Interviewer: The target is a DUF3783 domain-containing protein from Lachnospiraceae, possibly just one domain of it: MKETILLFNITDRNTKLKLERILLPLKLRIRRIPVSQYGQTLAALCGLEEPADLPSESAVTPSFSDPMMIFAGLSEMTLDRVLTGLRAQQIRIPYKAILTPTNQHWTPEECFIEIKKEHEQMHGLNQ

The starting binder is an antibody Fv: VH: EVQLVESGGGLVQPGRSLRLSCTASGFSLEVYSMSWVRQAPGKGLEWVAEIISEEFDYHTEYAESVKGRFTISRDDSKSIVYLQMNSLRTEDTALYYCTRVMAFGADRGGKPLFVFQVWGKGTTVTVSS VL: DIQMTQSPSSVSASVGDRVTITCRASQSIYSLVNWYQQKPGKAPKLLIYAASILQSGVPSRFSGSGSGTDFTLTISSLQPEDFASYFCQQAYSYPWTFGGGTKVEME

The predicted pose of the binder on its target:
Amino acid sequence: MKETILLFNITDRNTKLKLERILLPLKLRIRRIPVSQYGQTLAALCGLEEPADLPSESAVTPSFSDPMMIFAGLSEMTLDRVLTGLRAQQIRIPYKAILTPTNQHWTPEECFIEIKKEHEQMHGLNQ
Amino acid sequence: EVQLVESGGGLVQPGRSLRLSCTASGFSLEVYSMSWVRQAPGKGLEWVAEIISEEFDYHTEYAESVKGRFTISRDDSKSIVYLQMNSLRTEDTALYYCTRVMAFGADRGGKPLFVFQVWGKGTTVTVSS
Amino acid sequence: DIQMTQSPSSVSASVGDRVTITCRASQSIYSLVNWYQQKPGKAPKLLIYAASILQSGVPSRFSGSGSGTDFTLTISSLQPEDFASYFCQQAYSYPWTFGGGTKVEME
Repeated sequence: MKETILLFNITDRNTKLKLERILLPLKLRIRRIPVSQYGQTLAALCGLEEPADLPSESAVTPSFSDPMMIFAGLSEMTLDRVLTGLRAQQIRIPYKAILTPTNQHWTPEECFIEIKKEHEQMHGLNQ
Repeated sequence: EVQLVESGGGLVQPGRSLRLSCTASGFSLEVYSMSWVRQAPGKGLEWVAEIISEEFDYHTEYAESVKGRFTISRDDSKSIVYLQMNSLRTEDTALYYCTRVMAFGADRGGKPLFVFQVWGKGTTVTVSS
Repeated sequence: DIQMTQSPSSVSASVGDRVTITCRASQSIYSLVNWYQQKPGKAPKLLIYAASILQSGVPSRFSGSGSGTDFTLTISSLQPEDFASYFCQQAYSYPWTFGGGTKVEME
């Protein structure tokens, strides 16, 4: 598959500009997912399966509002450049995941819920 | 070029101490978790210790066989990970690998996937009397 | 601790053979299993993560499958450079544990 990054809820103008600086040189497929498409599976959004038919007015408000990034098919080198770039530009997007055989069948909201749970458990390890 | 170079191994008597170092180059250590994995001569792989990134307050985890005796630490400004090994035993004899760990959000139940993505060439620790 | 029972411990095979290596986890680990290759005198190399995702640069003759407790690594047509030891590793919970390894050697 083509190396793909899905972006959800990236609305801050400064964050958008910083991300473009990092991502454009990498020759990736970059998809900013509109809220109207939050009913699709991650696999459909990556072009791995046919999009489902969605109600035309289903999602005017996002089901989650936090920024999220999904990495699909990125090489180790490309992923390193993305993560290093995020750090160097002080971009704080804590909810990130790779596309997997399991999560590719999830909607963005289902994926966000699980990533948030993972993130909270990781912070709880220092208890 | 991404590299991990281990050093500090050697021959020591039981009960003594060694400190292993892992020097990272070609990437920013601070964004990654790091682990030590060992391999006794002619044997399989055994995870030893892990230190997570600054984002999670450098949380550490240890294999039960080394808990209380070994301490993993890191100095991100120097791009070095350490393994302080105290009260060494003959069963600690192994080739010790430093690994760069990538944690992926991946699966149900709030469990991230941890992957030993980059490995050093290892440093040999021999504990014998 | 989660035990990973890997089989066989060794297999003799010829170039062109299909080789299948299995791992069983002592409890469900969903798809949280990684596979590594190790050649004599060398460090392990990641082949597959999350049960079935190929690491960049790994030939397509390698594939992984399974979920829950039972996982397989398959080499569809063995090549001379594939004679090595192979290890599975569970990534579900600390402590991270490895299978005992499978040595694939020339017949």

What is the site like?

Designer: It is mostly helical, with strands and loops contributing. Every structure and binding outcome here is a computational prediction, and none comes from an assay. Numbering is sequential along each chain. Binder residues are marked heavy or light; all others are the target's.

Interviewer: What does heavy p.Glu54Asp + p.Asp107Glu do?

Designer: Heavy Glu54 has no stable partner, while heavy Asp107 touches Thr102 and bonds through its backbone to Glu118. The design is a better predicted binder and becomes the parent sequence, the basis for further replacements. Heavy Asp54 forms a salt bridge with Arg87, and the longer heavy Glu107 hydrogen-bonds to Thr102. Either could explain the gain.

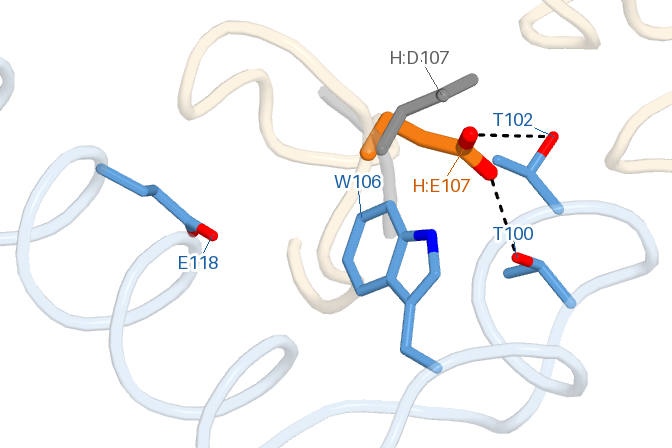
Heavy p.Asp107Glu, old side chain gray and new orange, with target Thr100, Thr102, Trp106 and Glu118 in blue. Only one of the repeated predictions is pictured each time, with dashes for its possible hydrogen bonds; a bond that most other predictions lack is treated as absent in the text.

Interviewer: And heavy p.Glu107Asp + p.Gln117Asn?

Designer: Heavy Glu107 bonds to Thr102, and heavy Gln117 rests against Glu76. This pair comes out far behind in the prediction. Both shorter side chains make hydrogen bonds, though heavy Gly109 loses a backbone bond to Gln121. The contacts don't explain so large a drop.

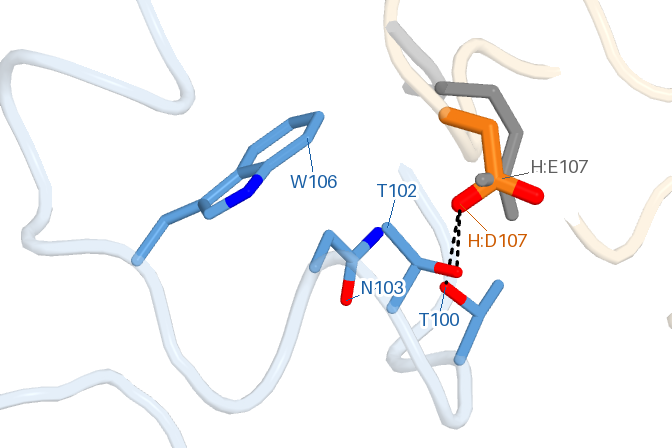
Heavy p.Glu107Asp beside target Thr100, Thr102, Asn103 and Trp106.

Interviewer: What about heavy p.Pro112Lys + p.Gln117Asn?

Designer: The original residues lie against Glu118 and Glu76, respectively. Predicted binding is about unchanged, so the parent sequence stays. Heavy Lys112 adds a salt bridge to Glu118 and touches Met122, without net benefit. Heavy Asn117 seems tolerable here, which casts suspicion on heavy Asp107 in the previous design.

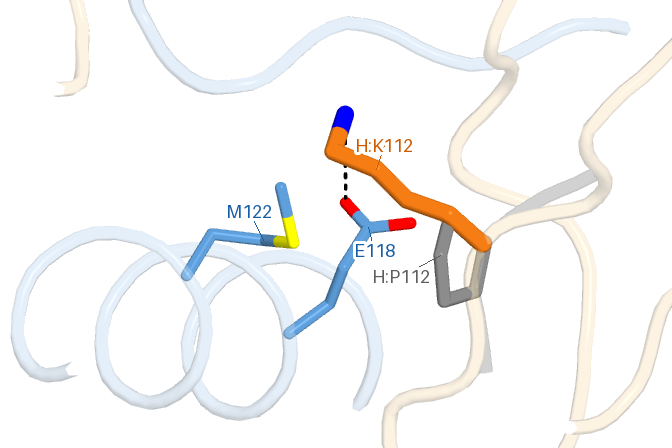
Heavy p.Pro112Lys with target Glu118 and Met122.

Interviewer: How does heavy p.Glu55Tyr + p.Gly105Tyr + p.Phe114Leu + light p.Ser56Leu fare?

Designer: Heavy Glu55 hydrogen-bonds to His119. The others make glancing contacts: heavy Gly105 with the Lys96–Ile98 strand and Glu118, heavy Phe114 with Met122, light Ser56 with Ser75 and Glu76. It is a much poorer predicted binder, with no reliable placement on the target. Tyrosine may not fit where glycine sits, but no replacement is isolated.

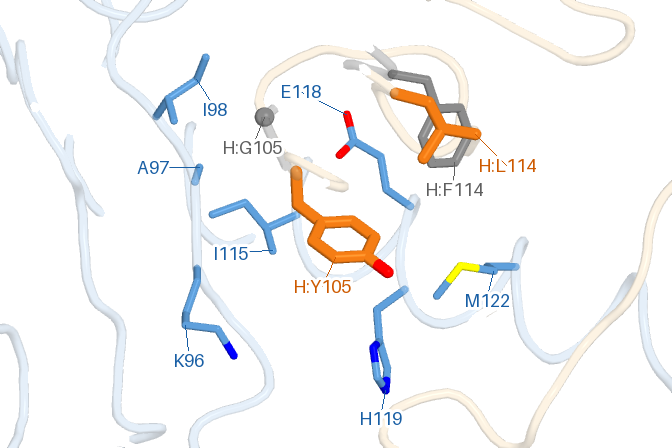
Heavy p.Gly105Tyr + p.Phe114Leu near target Lys96, Ile98, Glu118 and Met122.

Interviewer: What happens with heavy p.Glu30Arg + p.Phe56Thr?

Designer: Heavy Glu30 touches Arg87, and heavy Phe56 covers His119, Met122 and His123. These replacements are expected to hurt greatly. Heavy Arg30 puts positive charge beside Arg87, and the small heavy Thr56 loses hold of the helix. Repulsion and lost packing probably both contribute.

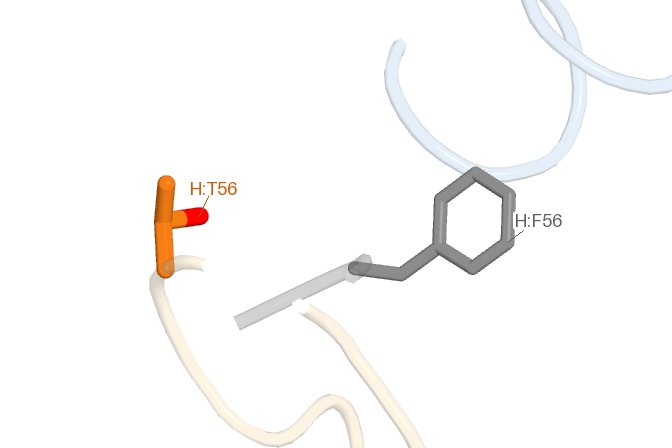
Heavy p.Phe56Thr, with the old binder overlaid on the new pose and no target residue near enough to draw.

Interviewer: And heavy p.Asp54Met + p.Asp57Gln?

Designer: Heavy Asp54 pairs with Arg87, while heavy Asp57 grazes Asn126. The prediction is about level, and the parent sequence is retained. The salt bridge disappears, while heavy Phe114 settles against Met122. That bridge may be dispensable, or the new packing may compensate.

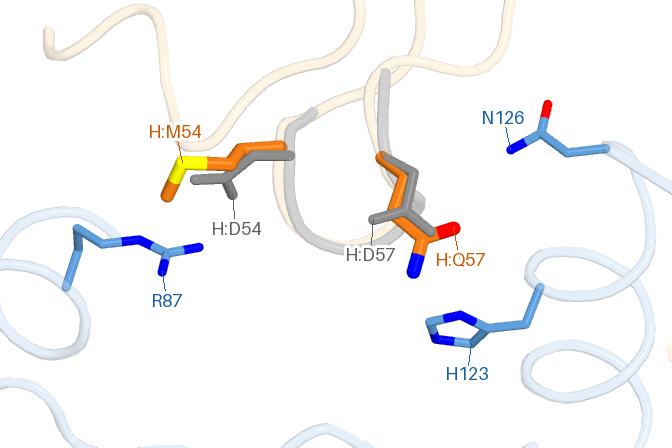
Heavy p.Asp54Met + p.Asp57Gln with target Arg87, His123 and Asn126.

Interviewer: What of heavy p.Val31Trp + p.Gly105Leu + p.Gly110Lys + p.Pro112Tyr?

Designer: Heavy Val31 contacts Leu83 and Arg87, heavy Gly105 skims the strand and Glu118, heavy Gly110's backbone bonds to Glu114, and heavy Pro112 meets Glu118. The design falls far behind in the prediction, and its position is too uncertain to read contacts. Every replacement adds bulk, so crowding is plausible.

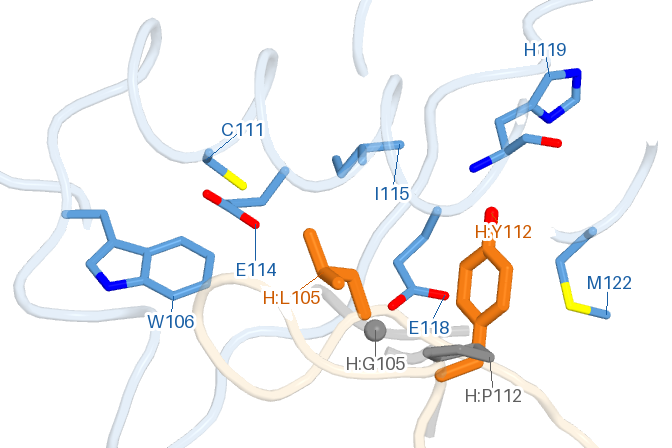
Heavy p.Gly105Leu + p.Pro112Tyr near target Glu114, Ile115, Glu118 and Met122.

Interviewer: What does heavy p.Arg108Pro + light p.Gln55His do?

Designer: Heavy Arg108 leans on Trp106, and light Gln55 hydrogen-bonds to Glu76. The pair is expected to help and enters the parent sequence. Heavy Pro108 touches both Thr102 and Trp106, while light His55 keeps the bond to Glu76 and adds packing. Proline may also steady the heavy CDR3 loop, though the credit cannot be divided.

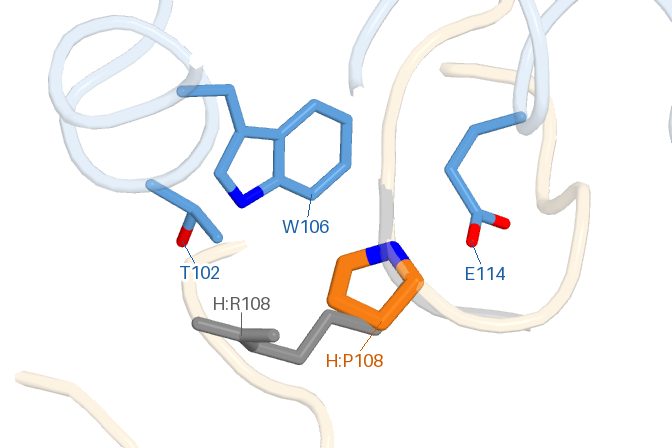
Heavy p.Arg108Pro beside target Thr102, Trp106 and Glu114.

Interviewer: And heavy p.Arg100Ser + p.Leu113Phe?

Designer: Heavy Arg100 forms a salt bridge with Glu76, and heavy Leu113 contacts Ile98. The result is a far poorer predicted binder. Heavy Phe113 still reaches Ile98, but heavy Ser100 has no lasting contact. Losing the charge pair is the likelier cause.

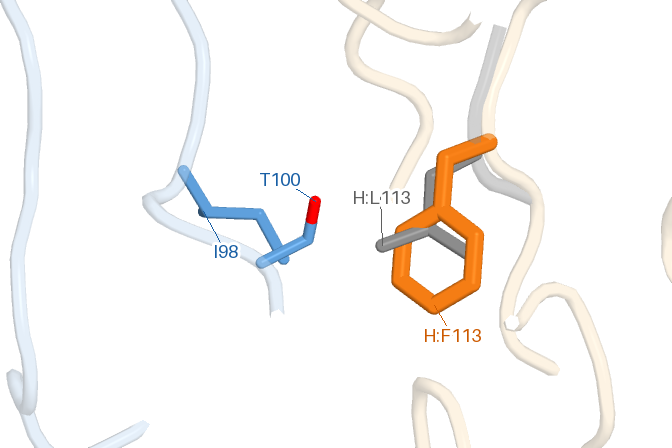
Heavy p.Leu113Phe with target Ile98 and Thr100.

Interviewer: How about heavy p.Glu30Arg + p.Phe104Trp + light p.Tyr49Leu + p.Ser56Arg?

Designer: Heavy Glu30 pairs with Arg87, and heavy Phe104 fills a pocket of Phe71, Leu79, Leu83, Lys96, Ala97 and Ile98. Light Tyr49 touches Ile98, and light Ser56 touches Ser75. The prediction puts this design far behind. Heavy Arg30 again faces a like charge, heavy Trp104 loses Leu79, and light Leu49 loses Ile98. Together these probably outweigh light Arg56's new salt bridge to Glu76.

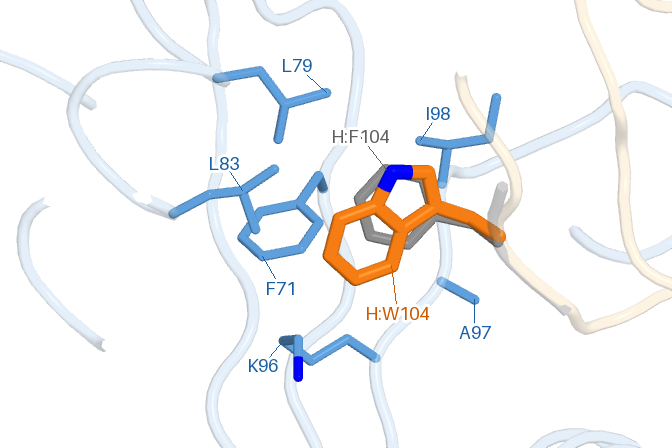
Heavy p.Phe104Trp among target Phe71, Leu79, Leu83 and Ile98.

Interviewer: What follows from heavy p.Pro108Ala + p.Gly109Arg?

Designer: Heavy Pro108 sits against Thr102 and Trp106, and heavy Gly109's backbone bonds to Glu114. The change is expected to hurt badly. Heavy Ala108 only brushes Trp106 and Glu114, heavy Arg109 loses the bond, and heavy Phe104 loses Leu83 and Lys96. That suggests a shift spreading along the loop.

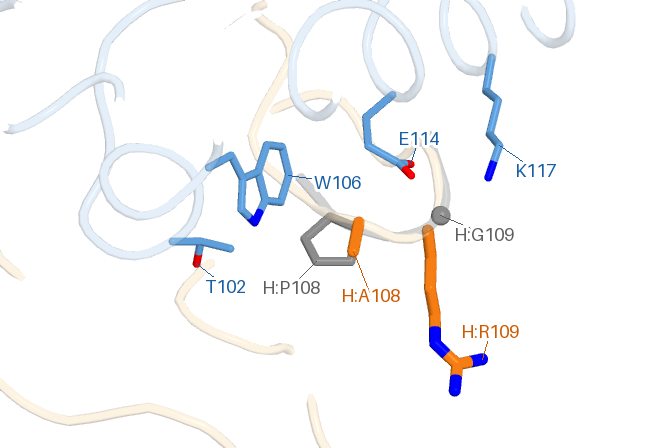
Heavy p.Pro108Ala + p.Gly109Arg near target Thr102, Trp106, Glu114 and Lys117.

Interviewer: And heavy p.Ile52Leu + p.Phe104Leu + p.Glu107Gln + light p.Ile53Val?

Designer: Heavy Ile52 meets Met122, heavy Phe104 occupies the pocket, heavy Glu107 bonds to Thr100 and Thr102, and light Ile53 touches Pro101. Predicted binding hardly moves, so none is adopted. Heavy Leu52 loosens, but heavy Leu104 keeps much of the pocket, heavy Gln107 keeps Thr100, and light Val53 keeps Pro101. These similar side chains apparently preserve enough.

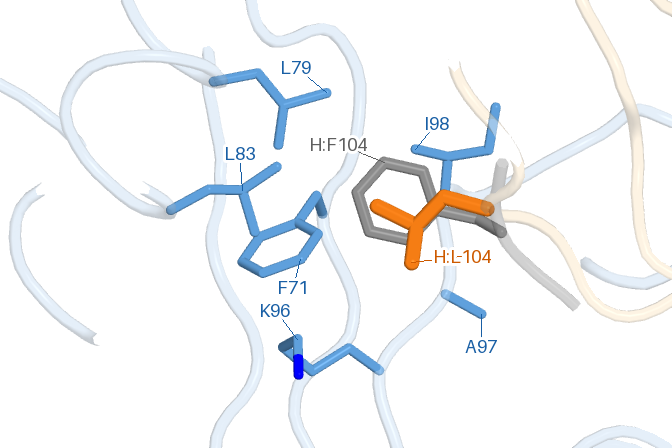
Heavy p.Phe104Leu among target Phe71, Leu79, Leu83 and Ile98.

Interviewer: What about heavy p.Glu107Tyr + p.Gly110Ile?

Designer: Heavy Glu107 bonds to those two threonines, and heavy Gly110's backbone to Glu114. This makes a much poorer predicted binder, without a trustworthy arrangement of the complex. The ring may not suit the threonines, or branched isoleucine may prevent a turn that glycine allows.

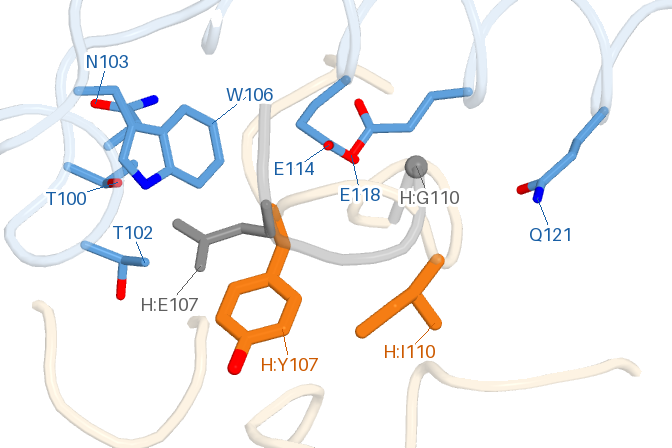
Heavy p.Glu107Tyr + p.Gly110Ile near target Thr100, Thr102, Glu114 and Glu118.

Interviewer: How does heavy p.Phe56Met + p.Gly109Ala fare?

Designer: Heavy Phe56 rests on His119 and Met122, and heavy Gly109 bonds to Glu114. The design comes out behind in the prediction. Yet heavy Met56 adds His123 and a backbone bond to Asn126, heavy Ala109 keeps its bond, and heavy Glu55 gains a salt bridge to Lys96. The contacts leave the decline unexplained.

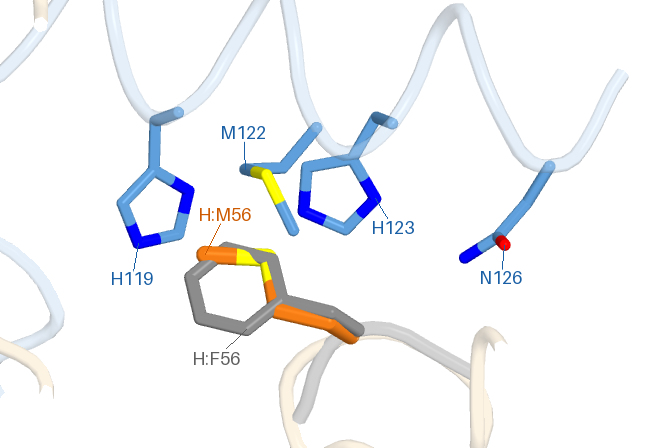
Heavy p.Phe56Met with target His119, Met122, His123 and Asn126.

Interviewer: And heavy p.Gly26Met + p.Gly105Asn + p.Gly110Leu + light p.Ala50Val?

Designer: Heavy Gly26 has no regular partner, the backbones of heavy Gly105 and heavy Gly110 bond to Glu118 and Glu114, and light Ala50 touches Thr100. The set is expected to hurt severely. Heavy Asn105 trades its bond for packing against Ile115 and Glu118, heavy Leu110's bond moves to Glu118, and heavy Ala106 loses Ile115. Larger residues probably distort the loop.

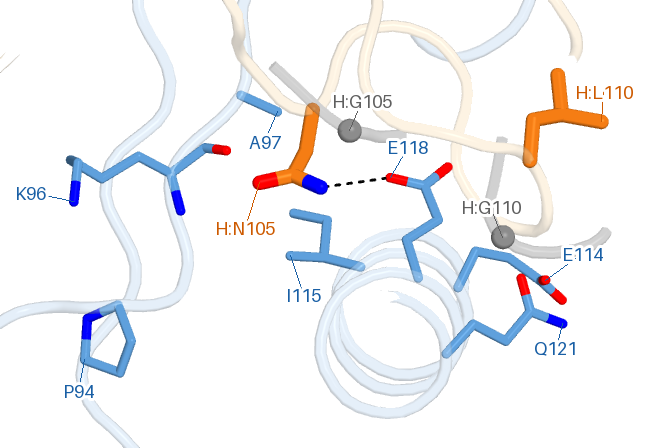
Heavy p.Gly105Asn + p.Gly110Leu near target Lys96, Glu114, Ile115 and Glu118.

Interviewer: What of heavy p.Ser28Val + p.Phe56Tyr + p.Phe104Leu + p.Phe114Tyr?

Designer: Heavy Ser28 grazes Thr84, heavy Phe56 covers His119 and Met122, heavy Phe104 fills the pocket, and heavy Phe114 skims Met122. This design comes out ahead in the prediction and becomes the parent sequence. Heavy Val28 packs against Thr84. Heavy Tyr56 adds a hydrogen bond to His119, contact with His123 and a backbone bond to Asn126. Heavy Leu104 retains most of the pocket and heavy Tyr114 stays peripheral, while light His55 loses its bond to Glu76. Heavy positions 28 and 56 are plausible contributors, though neither is isolated.

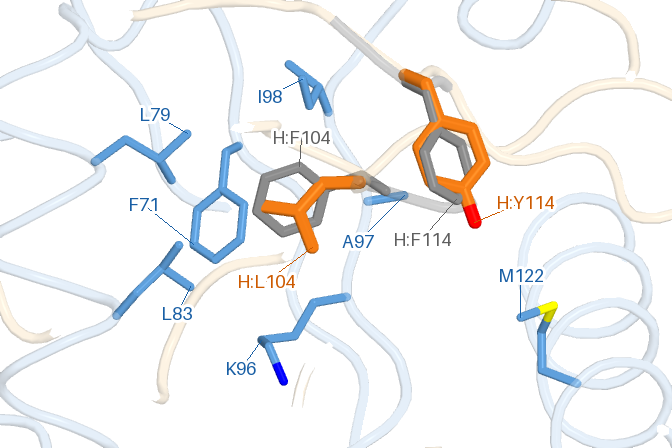
Heavy p.Phe104Leu + p.Phe114Tyr with target Phe71, Leu79, Leu83, Ile98 and Met122.

Interviewer: Which design is best overall?

Designer: That one, a far better predicted binder than the start, with a confidently modelled interface. It carries heavy p.Ser28Val + p.Glu54Asp + p.Phe56Tyr + p.Phe104Leu + p.Asp107Glu + p.Arg108Pro + p.Phe114Tyr + light p.Gln55His.

Its sequence is: VH: EVQLVESGGGLVQPGRSLRLSCTASGFVLEVYSMSWVRQAPGKGLEWVAEIISDEYDYHTEYAESVKGRFTISRDDSKSIVYLQMNSLRTEDTALYYCTRVMALGAEPGGKPLYVFQVWGKGTTVTVSS VL: DIQMTQSPSSVSASVGDRVTITCRASQSIYSLVNWYQQKPGKAPKLLIYAASILHSGVPSRFSGSGSGTDFTLTISSLQPEDFASYFCQQAYSYPWTFGGGTKVEME

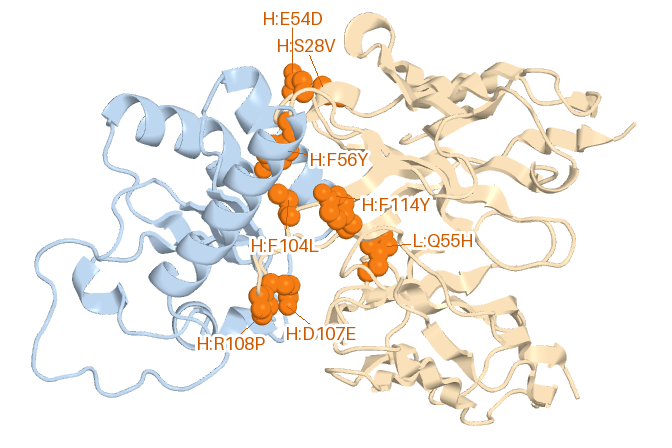
The final complex, target pale blue and binder pale orange, with side chains that differ from the start as orange spheres.

Interviewer: What does this target want from a binder?

Designer: Since replacements always come in groups, these are inferences. The predictions favor leucine or phenylalanine at heavy 104 for the hydrophobic pocket, and an aromatic residue, especially tyrosine, at heavy 56 against His119 and Met122. They favor complementary charges too: heavy Arg100 by Glu76 and Asp80, and heavy Glu30 by Arg87.

Along heavy CDR3, they favor a polar side chain of glutamate's length at 107 for Thr100 and Thr102, proline at 108 against Trp106, and glycines at 105, 109 and 110. Every design replacing one of those glycines is a poorer predicted binder. The things to avoid are added bulk there, positive charge at heavy 30, and small side chains at heavy 56 or 100.